Designing a minibinder against a sigma-24 protein

The target is a sigma-24 (FecI-like) protein from the bacterium Plesiocystis pacifica.

Target sequence: MGATRRAPRLGEAFEAIYTEHFPFVWRTLLHLGVPRGVAEDAAQEVFIVVHRRLGSWDPEVSLRSWLYGICRRVASGQRRSHHRHRRKLAALPRPEDAPPPDQRVASRRDLARLHRALERLDPDTREAFLMAELEGMSFREISEATGTNPNTIYSRVRKARAAARACLASADEESTT

The site is a largely helical patch offering aromatic rings at F139 and Y154, a polar amide at N151, and positive charges at R158 and R161. All structures and binding outcomes here come from computational prediction, not measurement.

The 68-residue starting binder: MLRRLSRINFTPETGIEAIIEEFGFDLSDPRMRRVFARLRARAGSARNPQELIDLLDRIAEEVEEEDR

Folding the sequences together gives this model.
Amino acid sequence: MGATRRAPRLGEAFEAIYTEHFPFVWRTLLHLGVPRGVAEDAAQEVFIVVHRRLGSWDPEVSLRSWLYGICRRVASGQRRSHHRHRRKLAALPRPEDAPPPDQRVASRRDLARLHRALERLDPDTREAFLMAELEGMSFREISEATGTNPNTIYSRVRKARAAARACLASADEESTT
Amino acid sequence: MLRRLSRINFTPETGIEAIIEEFGFDLSDPRMRRVFARLRARAGSARNPQELIDLLDRIAEEVEEEDR
């Protein structure tokens, strides 16, 4: 009977999730405003929670929605006391296995233009845009992850898209007429 | 979210239903009901999912401005 060979252990499932989703967690923490200087500690804290709670994760809940919810709680708590959660996973692989966000294919000029358009938006609106457009999360997933009504998520993403569109239209008009 | 829309045989009607399902819109909200009623009335000009989303965005802005 090959049941042991077919069913991965919980530790193997955790390591697969860690490897596959570390870049998502890293980007999410940065988008949530976690400074780079503490992002490694925050990511370790997220995966401490994942390791502890993976056995009770309901697979009908999107894994990205579940991970994002953990990221939000950790990011919120970083300002008070991150030392209290850090020690349990000292043996975990360090996050340098994940590509940094600034190694994306998009040109530096395009990223700077997008960043400027988004800086005028409040943090919640910018967050919703990044989750939908850069991470490819559905508005339902974002709603589940943030506890925010899907109609509100749509309104935020629409405002952010309009700001980005207005920025690009100004560049085109300057170059042509 | 564009993944779901790109998998349908696009018509304005199937595009609208896919948007509601994929985005999770709450149509018990009276403002959103008005938005989608207008979208259904005007969607005949949309030839692809992106045009439909662009139209939705414009209608949502119009409704917000009218409610101001």
């Amino acid at each position: 009977m090959g049941a042991t060979r077919r069913a991965p252990r919980l530790g193997e499932a955790f390591e697969a999730i860690y490897t596959e989703h570390f870049p998502f967690v890293w980007r999410t923490l940065l988008h949530l405003g976690v400074p780079r200087g503490v992002a490694e500690d925050a990511a370790q804290e997220v995966f401490i929670v994942v390791h502890r709670r993976l056995g009770s994760w309901d697979p009908e809940v999107s894994l990205r929605s579940w991970l994002y919810g953990i990221c939000r709680r950790v990011a919120s708590g970083q300002r008070r006391s991150h030392h209290r959660h850090r020690r349990k996973l000292a043996a975990l692989p360090r996050p340098e296995d994940a590509p940094p966000p600034d190694q994306r294919v998009a040109s530096r000029r395009d990223l700077a233009r997008l960043h400027r358009a988004l800086e005028r938006l409040d943090p919640d609106t910018r967050e919703a845009f990044l989750m939908a457009e850069l991470e490819g999360m559905s508005f339902r997933e974002i709603s589940e992850a943030t506890g925010t009504n899907p109609n509100t998520i749509y309104s935020r993403v629409r405002k952010a898209r309009a700001a980005a569109r207005a920025c690009l239209a100004s560049a085109d008009e300057e170059s042509t007429t | 979210m564009l993944r779901r829309l790109s998998r349908i045989n696009f018509t304005p009607e199937t595009g609208i239903e896919a948007i509601i399902e994929e985005f999770g819109f709450d149509l018990s909200d009276p403002r959103m009901r008005r938005v989608f009623a207008r979208l259904r009335a005007r969607a005949g000009s949309a030839r692809n999912p992106q045009e439909l989303i662009d139209l939705l965005d414009r209608i949502a802005e119009e409704v917000e401005e009218e409610d101001r």

On the binder, F23 in helix 2 rests against target F139, and F25 in the following loop meets target Y154. Binder residues D26, D29 and M32 gather around target N151, while helix 4 runs past target Y154, R158 and R161. Each mutant is made from, and compared with, the working design, meaning the best so far. Swaps are always in the binder.

1. M32L/E64Q is predicted to diminish binding. Leucine in helix 3 keeps methionine's contact with target N151. In helix 4, glutamine turns the salt bridge between E64 and target R158 into a hydrogen bond. The amide has nearly the same shape as the acid but no charge, so lost electrostatic attraction is a plausible cause, though M32L may contribute.

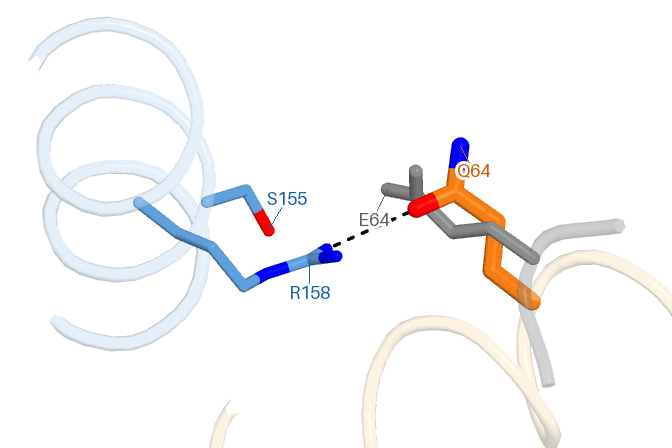
E64Q beside target S155 and R158, with the old side chain in gray, the new one in orange and target residues in blue. Only one of the repeated predictions is pictured each time, with dashes for its possible hydrogen bonds; the text follows the consensus of the predictions, so the two can differ.

2. L56I/E64A comes out behind in the prediction. Both swaps lie in helix 4. Isoleucine still leans on target Y154, but the hydrogen bond from the backbone of position 56 to that tyrosine disappears. Alanine, short and uncharged, gives up the salt bridge to target R158. Either loss could matter.

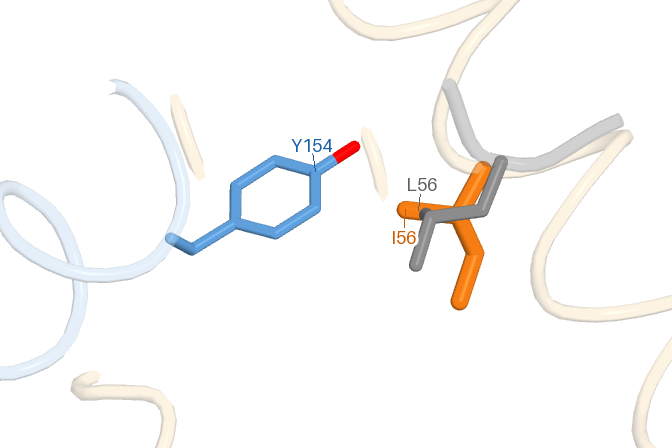
L56I next to target Y154.

3. With F25I/D57M, predicted affinity falls sharply. Loop residue F25 normally lies against target Y154, while D57 in helix 4 hydrogen-bonds to that tyrosine, touches target R158 and pairs with target R161. The mutant cannot be placed reliably, so its contacts are unknown. Removing a ring and a polar partner together may leave the tyrosine poorly supported.

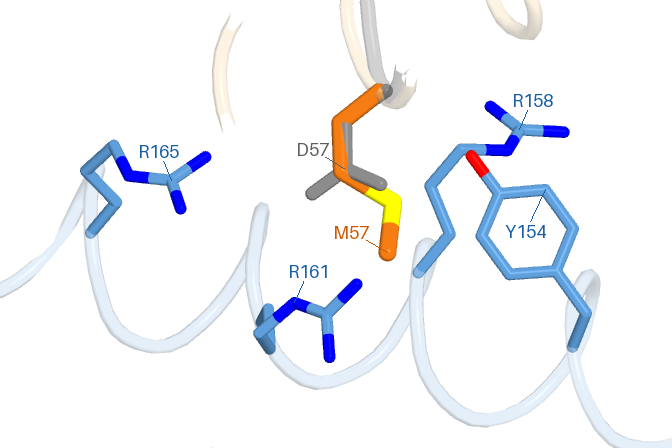
D57M overlaid on the working design's pose, with target Y154, R158, R161 and R165.

4. M32I/E61D is predicted to be tolerated, without a real gain, so the starting binder remains the working design. Isoleucine in helix 3 touches target N151 as methionine does, and aspartate in helix 4 preserves the salt bridge to target R158. Position 61 appears to accept a shorter side chain that keeps the charge.

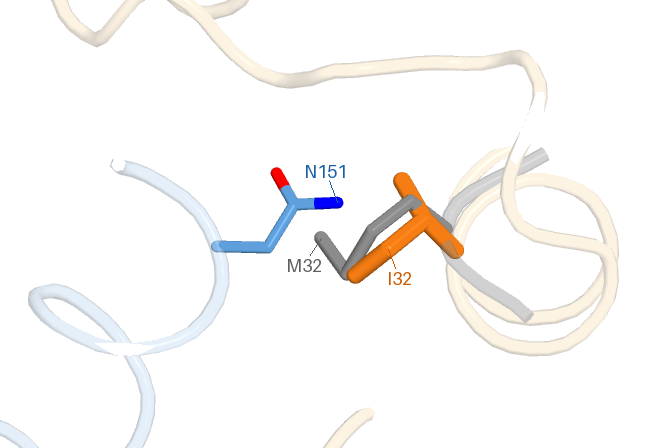
M32I next to target N151.

5. For D26R/D54K, predicted binding is greatly reduced. Position 26 trades its backbone hydrogen bond to target N151 for contact with target P150, and position 54 in helix 4 newly reaches target R165. Binder F25 leaves target Y154, binder M32 meets it instead, and binder E22 settles against target F139. The interface seems to shift, perhaps because replacing acids with bases suits this arginine-rich surface poorly.

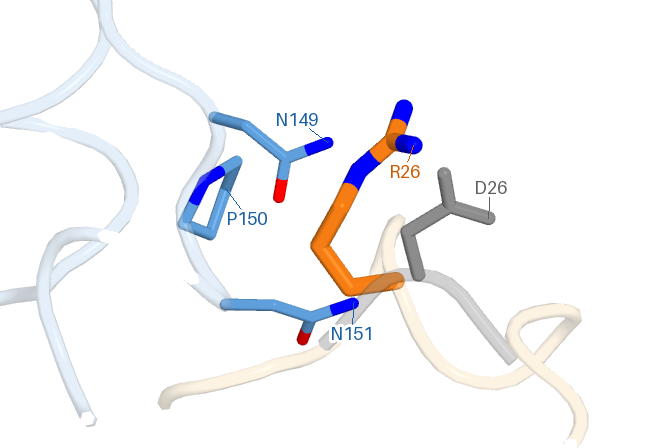
D26R with target N149, P150 and N151.

6. D57P/E64M is predicted to be severely damaging. It removes the helix 4 acids that pair with target R161 and R158, and no dependable arrangement of the complex emerges. Proline also lacks the backbone amide hydrogen a regular helix needs, so distortion may compound the loss of charge.

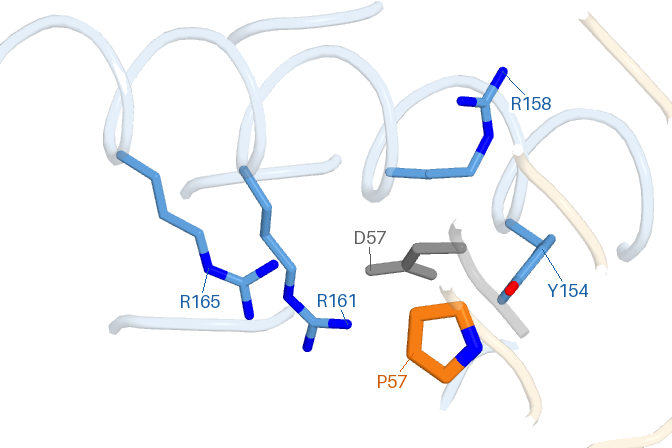
D57P with target Y154, R158, R161 and R165.

7. L56A/E64G comes out far behind in the prediction. Alanine strips away most of the side chain that meets target Y154, and glycine cannot form a salt bridge with target R158. The modelled placement is too uncertain to show new contacts. Reduced packing, lost charge and a more flexible helix 4 are all possible causes.

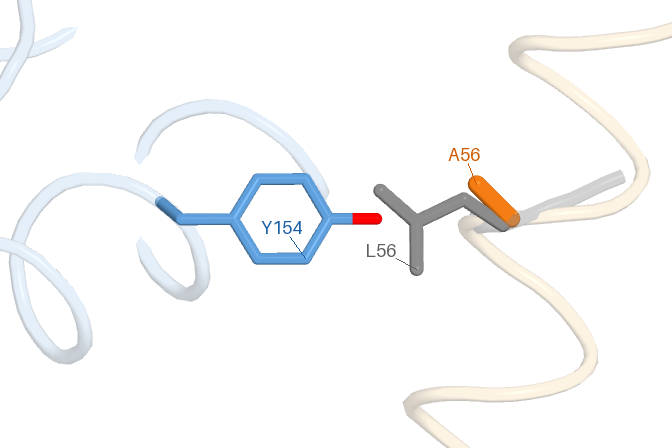
L56A next to target Y154.

8. Predicted affinity falls with E22N/A60G. Position 22 in helix 2 only grazes the target before and after. A60 in helix 4 nestles against target Y154 and R158, whereas glycine hardly reaches them, and a new contact between binder M32 and target Y154 does not make up the difference. Alanine's methyl group may both fill space and steady the helix.

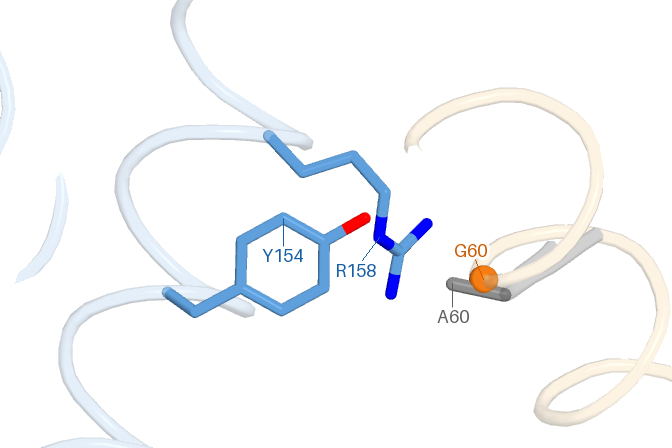
A60G with target Y154 and R158.

9. F23Y/D57S leaves predicted binding essentially unchanged and is not kept. Tyrosine retains contact with target F139 and also reaches target Y154. Serine keeps only the backbone hydrogen bond to that tyrosine, losing aspartate's side-chain contacts, including the salt bridge to target R161. Binder A60 also slips off target Y154. Either gains offset losses, or the D57 side chain matters less than its contacts suggest.

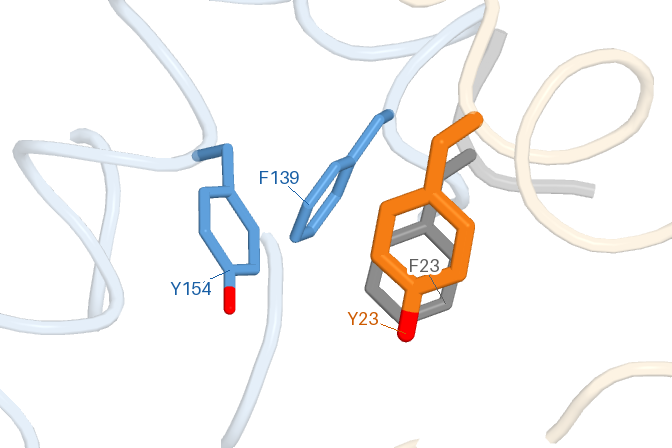
F23Y with target F139 and Y154.

10. E22Y/I53W is predicted to diminish binding. In helix 4, I53 merely brushes target R161, while tryptophan lies against target F139 and Y154. Position 22 stays peripheral, near target S138, and binder E64 gains a hydrogen bond to target S155. These contacts do not explain the decline, a reminder that added contact need not mean a better fit.

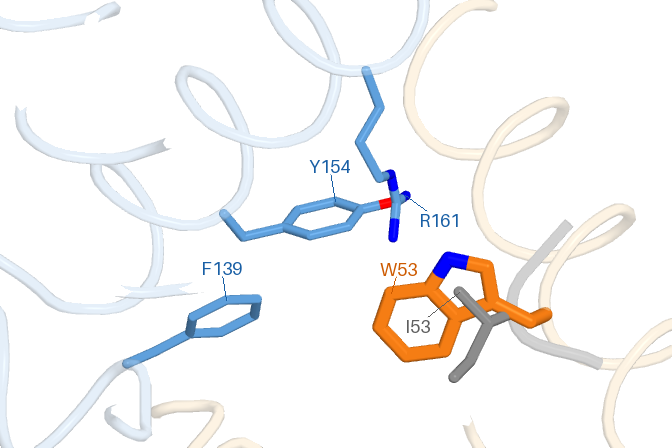
I53W with target F139, Y154 and R161.

11. F23L/A37R is predicted to boost binding and becomes the working design. Leucine still rests on target F139, and the backbones of the two residues now share a hydrogen bond. Position 37 in helix 3 makes no lasting target contact in either form. A smaller side chain at 23 may let the main chains approach, although an indirect effect of A37R cannot be excluded.

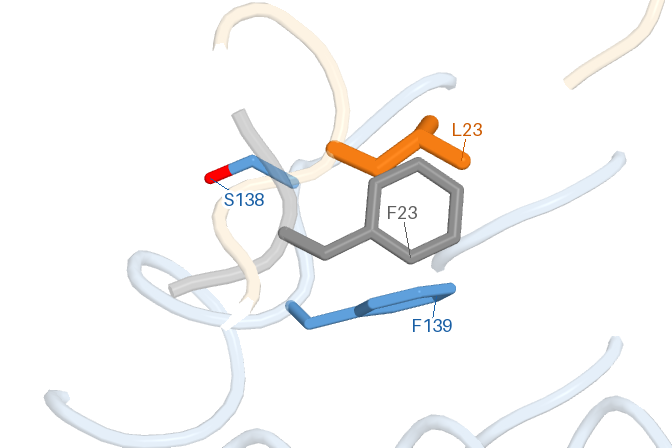
F23L with target S138 and F139.

12. With R4E/L23Q, predicted affinity rises, and both swaps join A37R in the working design. In helix 1, R4 hydrogen-bonds to the backbone of target G136 but sits near the like charge of target R64. Glutamate has neither interaction. Q23 lies against target S138 and F139, hydrogen-bonds to the F139 backbone through its side chain, and now pairs its own backbone with that of target R140. Hydrogen bonds also appear from the binder's E21 backbone to target R140 and from binder D26 to target N149. Both relief of repulsion and the richer polar network may help.

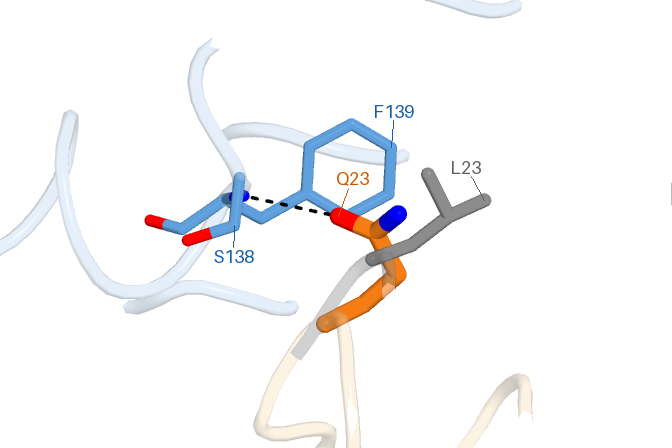
L23Q with target S138 and F139.

13. D26G/E64Q is predicted to diminish binding greatly. In the working design, D26 ties the loop to target N149 and N151, and E64 pairs with target R158. The mutant yields no trustworthy binding geometry. Glycine may loosen the loop just as glutamine weakens the hold of helix 4, undermining separate parts of the interface at once.

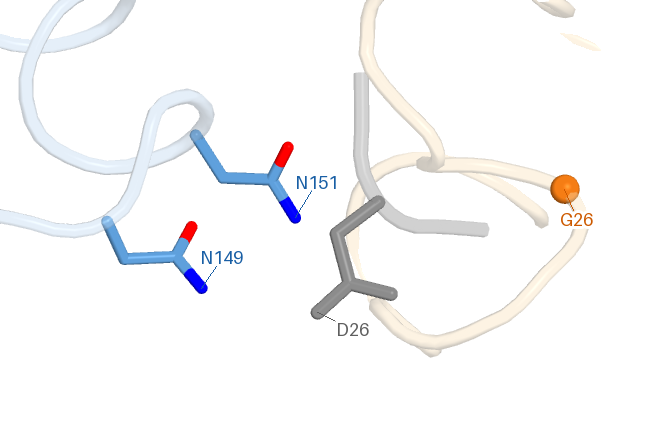
D26G overlaid on the working design's pose, with target N149 and N151.

14. Predicted binding is about unchanged by S6R/R58E, and the swaps are not carried forward. Neither position 6 in helix 1 nor position 58 in helix 4 engages the target consistently, before or after. That probably explains why even a charge reversal has little effect.

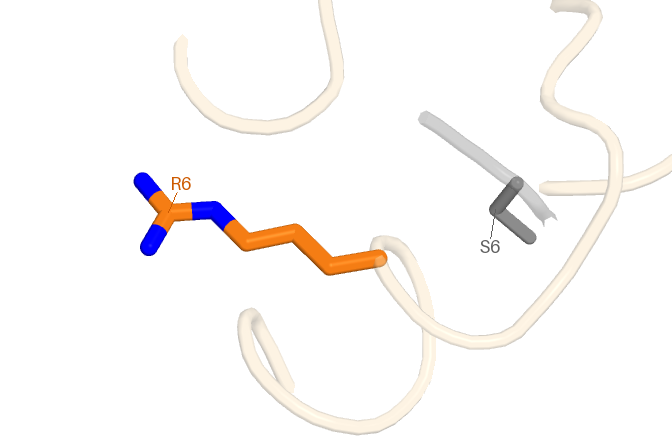
S6R with the old binder overlaid on the new pose and no target residue near enough to draw.

15. E22K/Q23F comes out behind in the prediction. Phenylalanine touches target F139 and makes a backbone hydrogen bond with it, but its ring cannot supply glutamine's side-chain bond. The backbone links from binder positions 21 and 23 to target R140 vanish, as does the bond from binder D26 to target N149. Lysine only skims target S138. The thinner polar network is a likely cause, though positive charge near target R140 could also hurt.

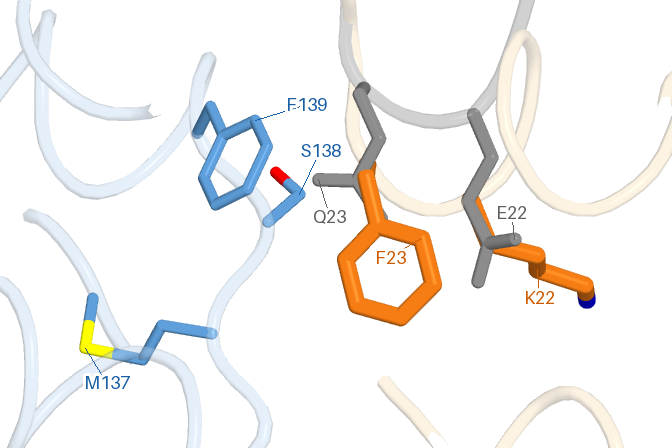
Q23F and E22K with target M137, S138 and F139.

16. Predicted affinity falls steeply with G24Q/M32W. Loop residue G24 lightly touches target R140 and P150, whereas glutamine presses against R140. Tryptophan keeps the contact with target N151 and adds target Y154, and binder F25 also reaches N151. Meanwhile, binder E21 and Q23 lose their backbone bonds to target R140, and Q23 leaves target S138. The added bulk may displace the loop, or the turn may need glycine's unusual backbone freedom.

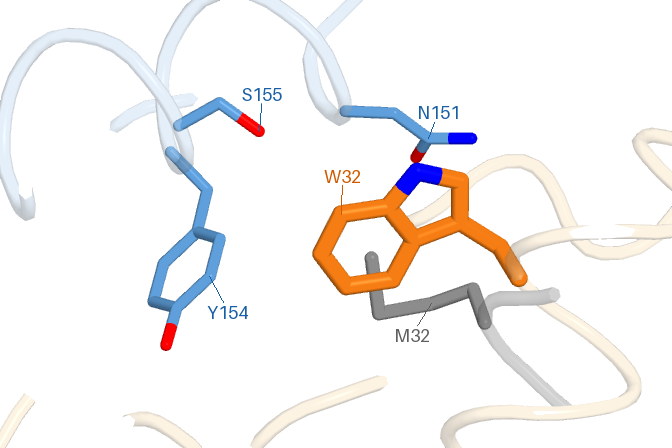
M32W with target N151, Y154 and S155.

17. E22D/Q23M is predicted to be damaging, so the working design stands. Methionine preserves contact with target F139 and the backbone bond to target R140, but loses glutamine's side-chain hydrogen bond and its contact with target S138. Binder D26 again lets go of target N149, while position 22 stays marginal. This suggests that a similar length cannot substitute for the amide, although E22D may share responsibility.

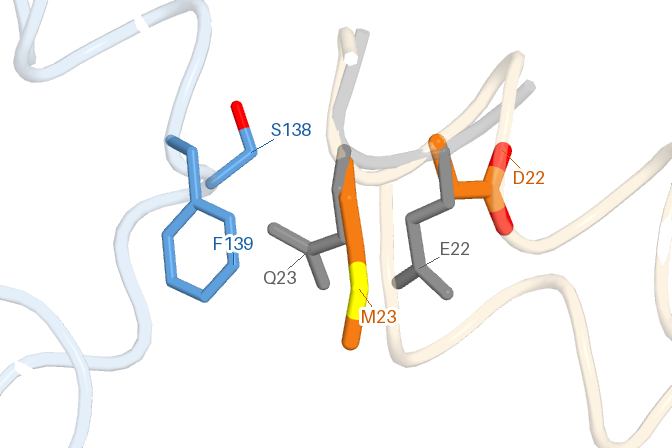
Q23M and E22D with target S138 and F139.

The best design overall is mutant 12, which carries R4E/F23Q/A37R relative to the starting binder. It comes out far ahead of the start in the prediction, and its interface is modelled with confidence.

Final sequence: MLRELSRINFTPETGIEAIIEEQGFDLSDPRMRRVFRRLRARAGSARNPQELIDLLDRIAEEVEEEDR

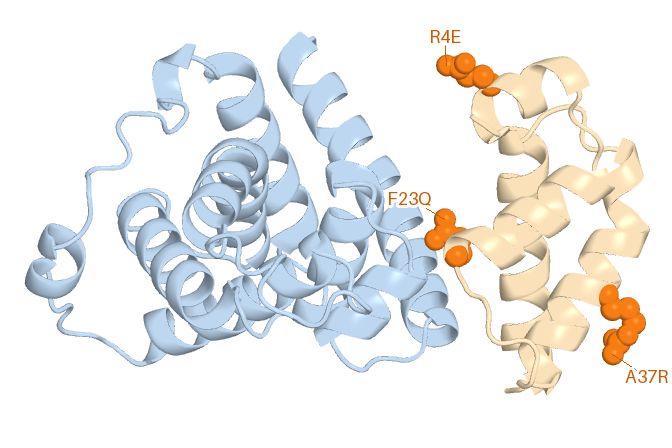
The whole final complex, with the target in pale blue, the binder in pale orange and side chains that differ from the start as orange spheres.

The predictions favor a binder that meets the target backbone at F139 and R140 with hydrogen bonds. Glutamine at binder position 23 appears best suited, ahead of leucine, phenylalanine or methionine. In the following stretch, the favored design keeps a small G24, an aromatic F25 against target F139 and Y154, D26 bonded to target N149 and N151, and D29 bonded to N151. Position 32 accommodates a medium-sized hydrophobic residue such as methionine or isoleucine.

Along helix 4, the predictions favor L56 and A60 against target Y154, with acids facing the target's arginines: D57 toward R161, and E61 and E64 toward R158. Aspartate at 61 is tolerated, as is serine at 57 alongside F23Y, whereas every mutant that replaces E64 falls behind.

Because the swaps come in pairs, these individual preferences remain inferences. Taken together, they argue against placing positive charge near the target's arginines, putting glycine or proline in helix 4, removing the acid at 26 or 64, and crowding positions 24, 32 or 53 with larger side chains.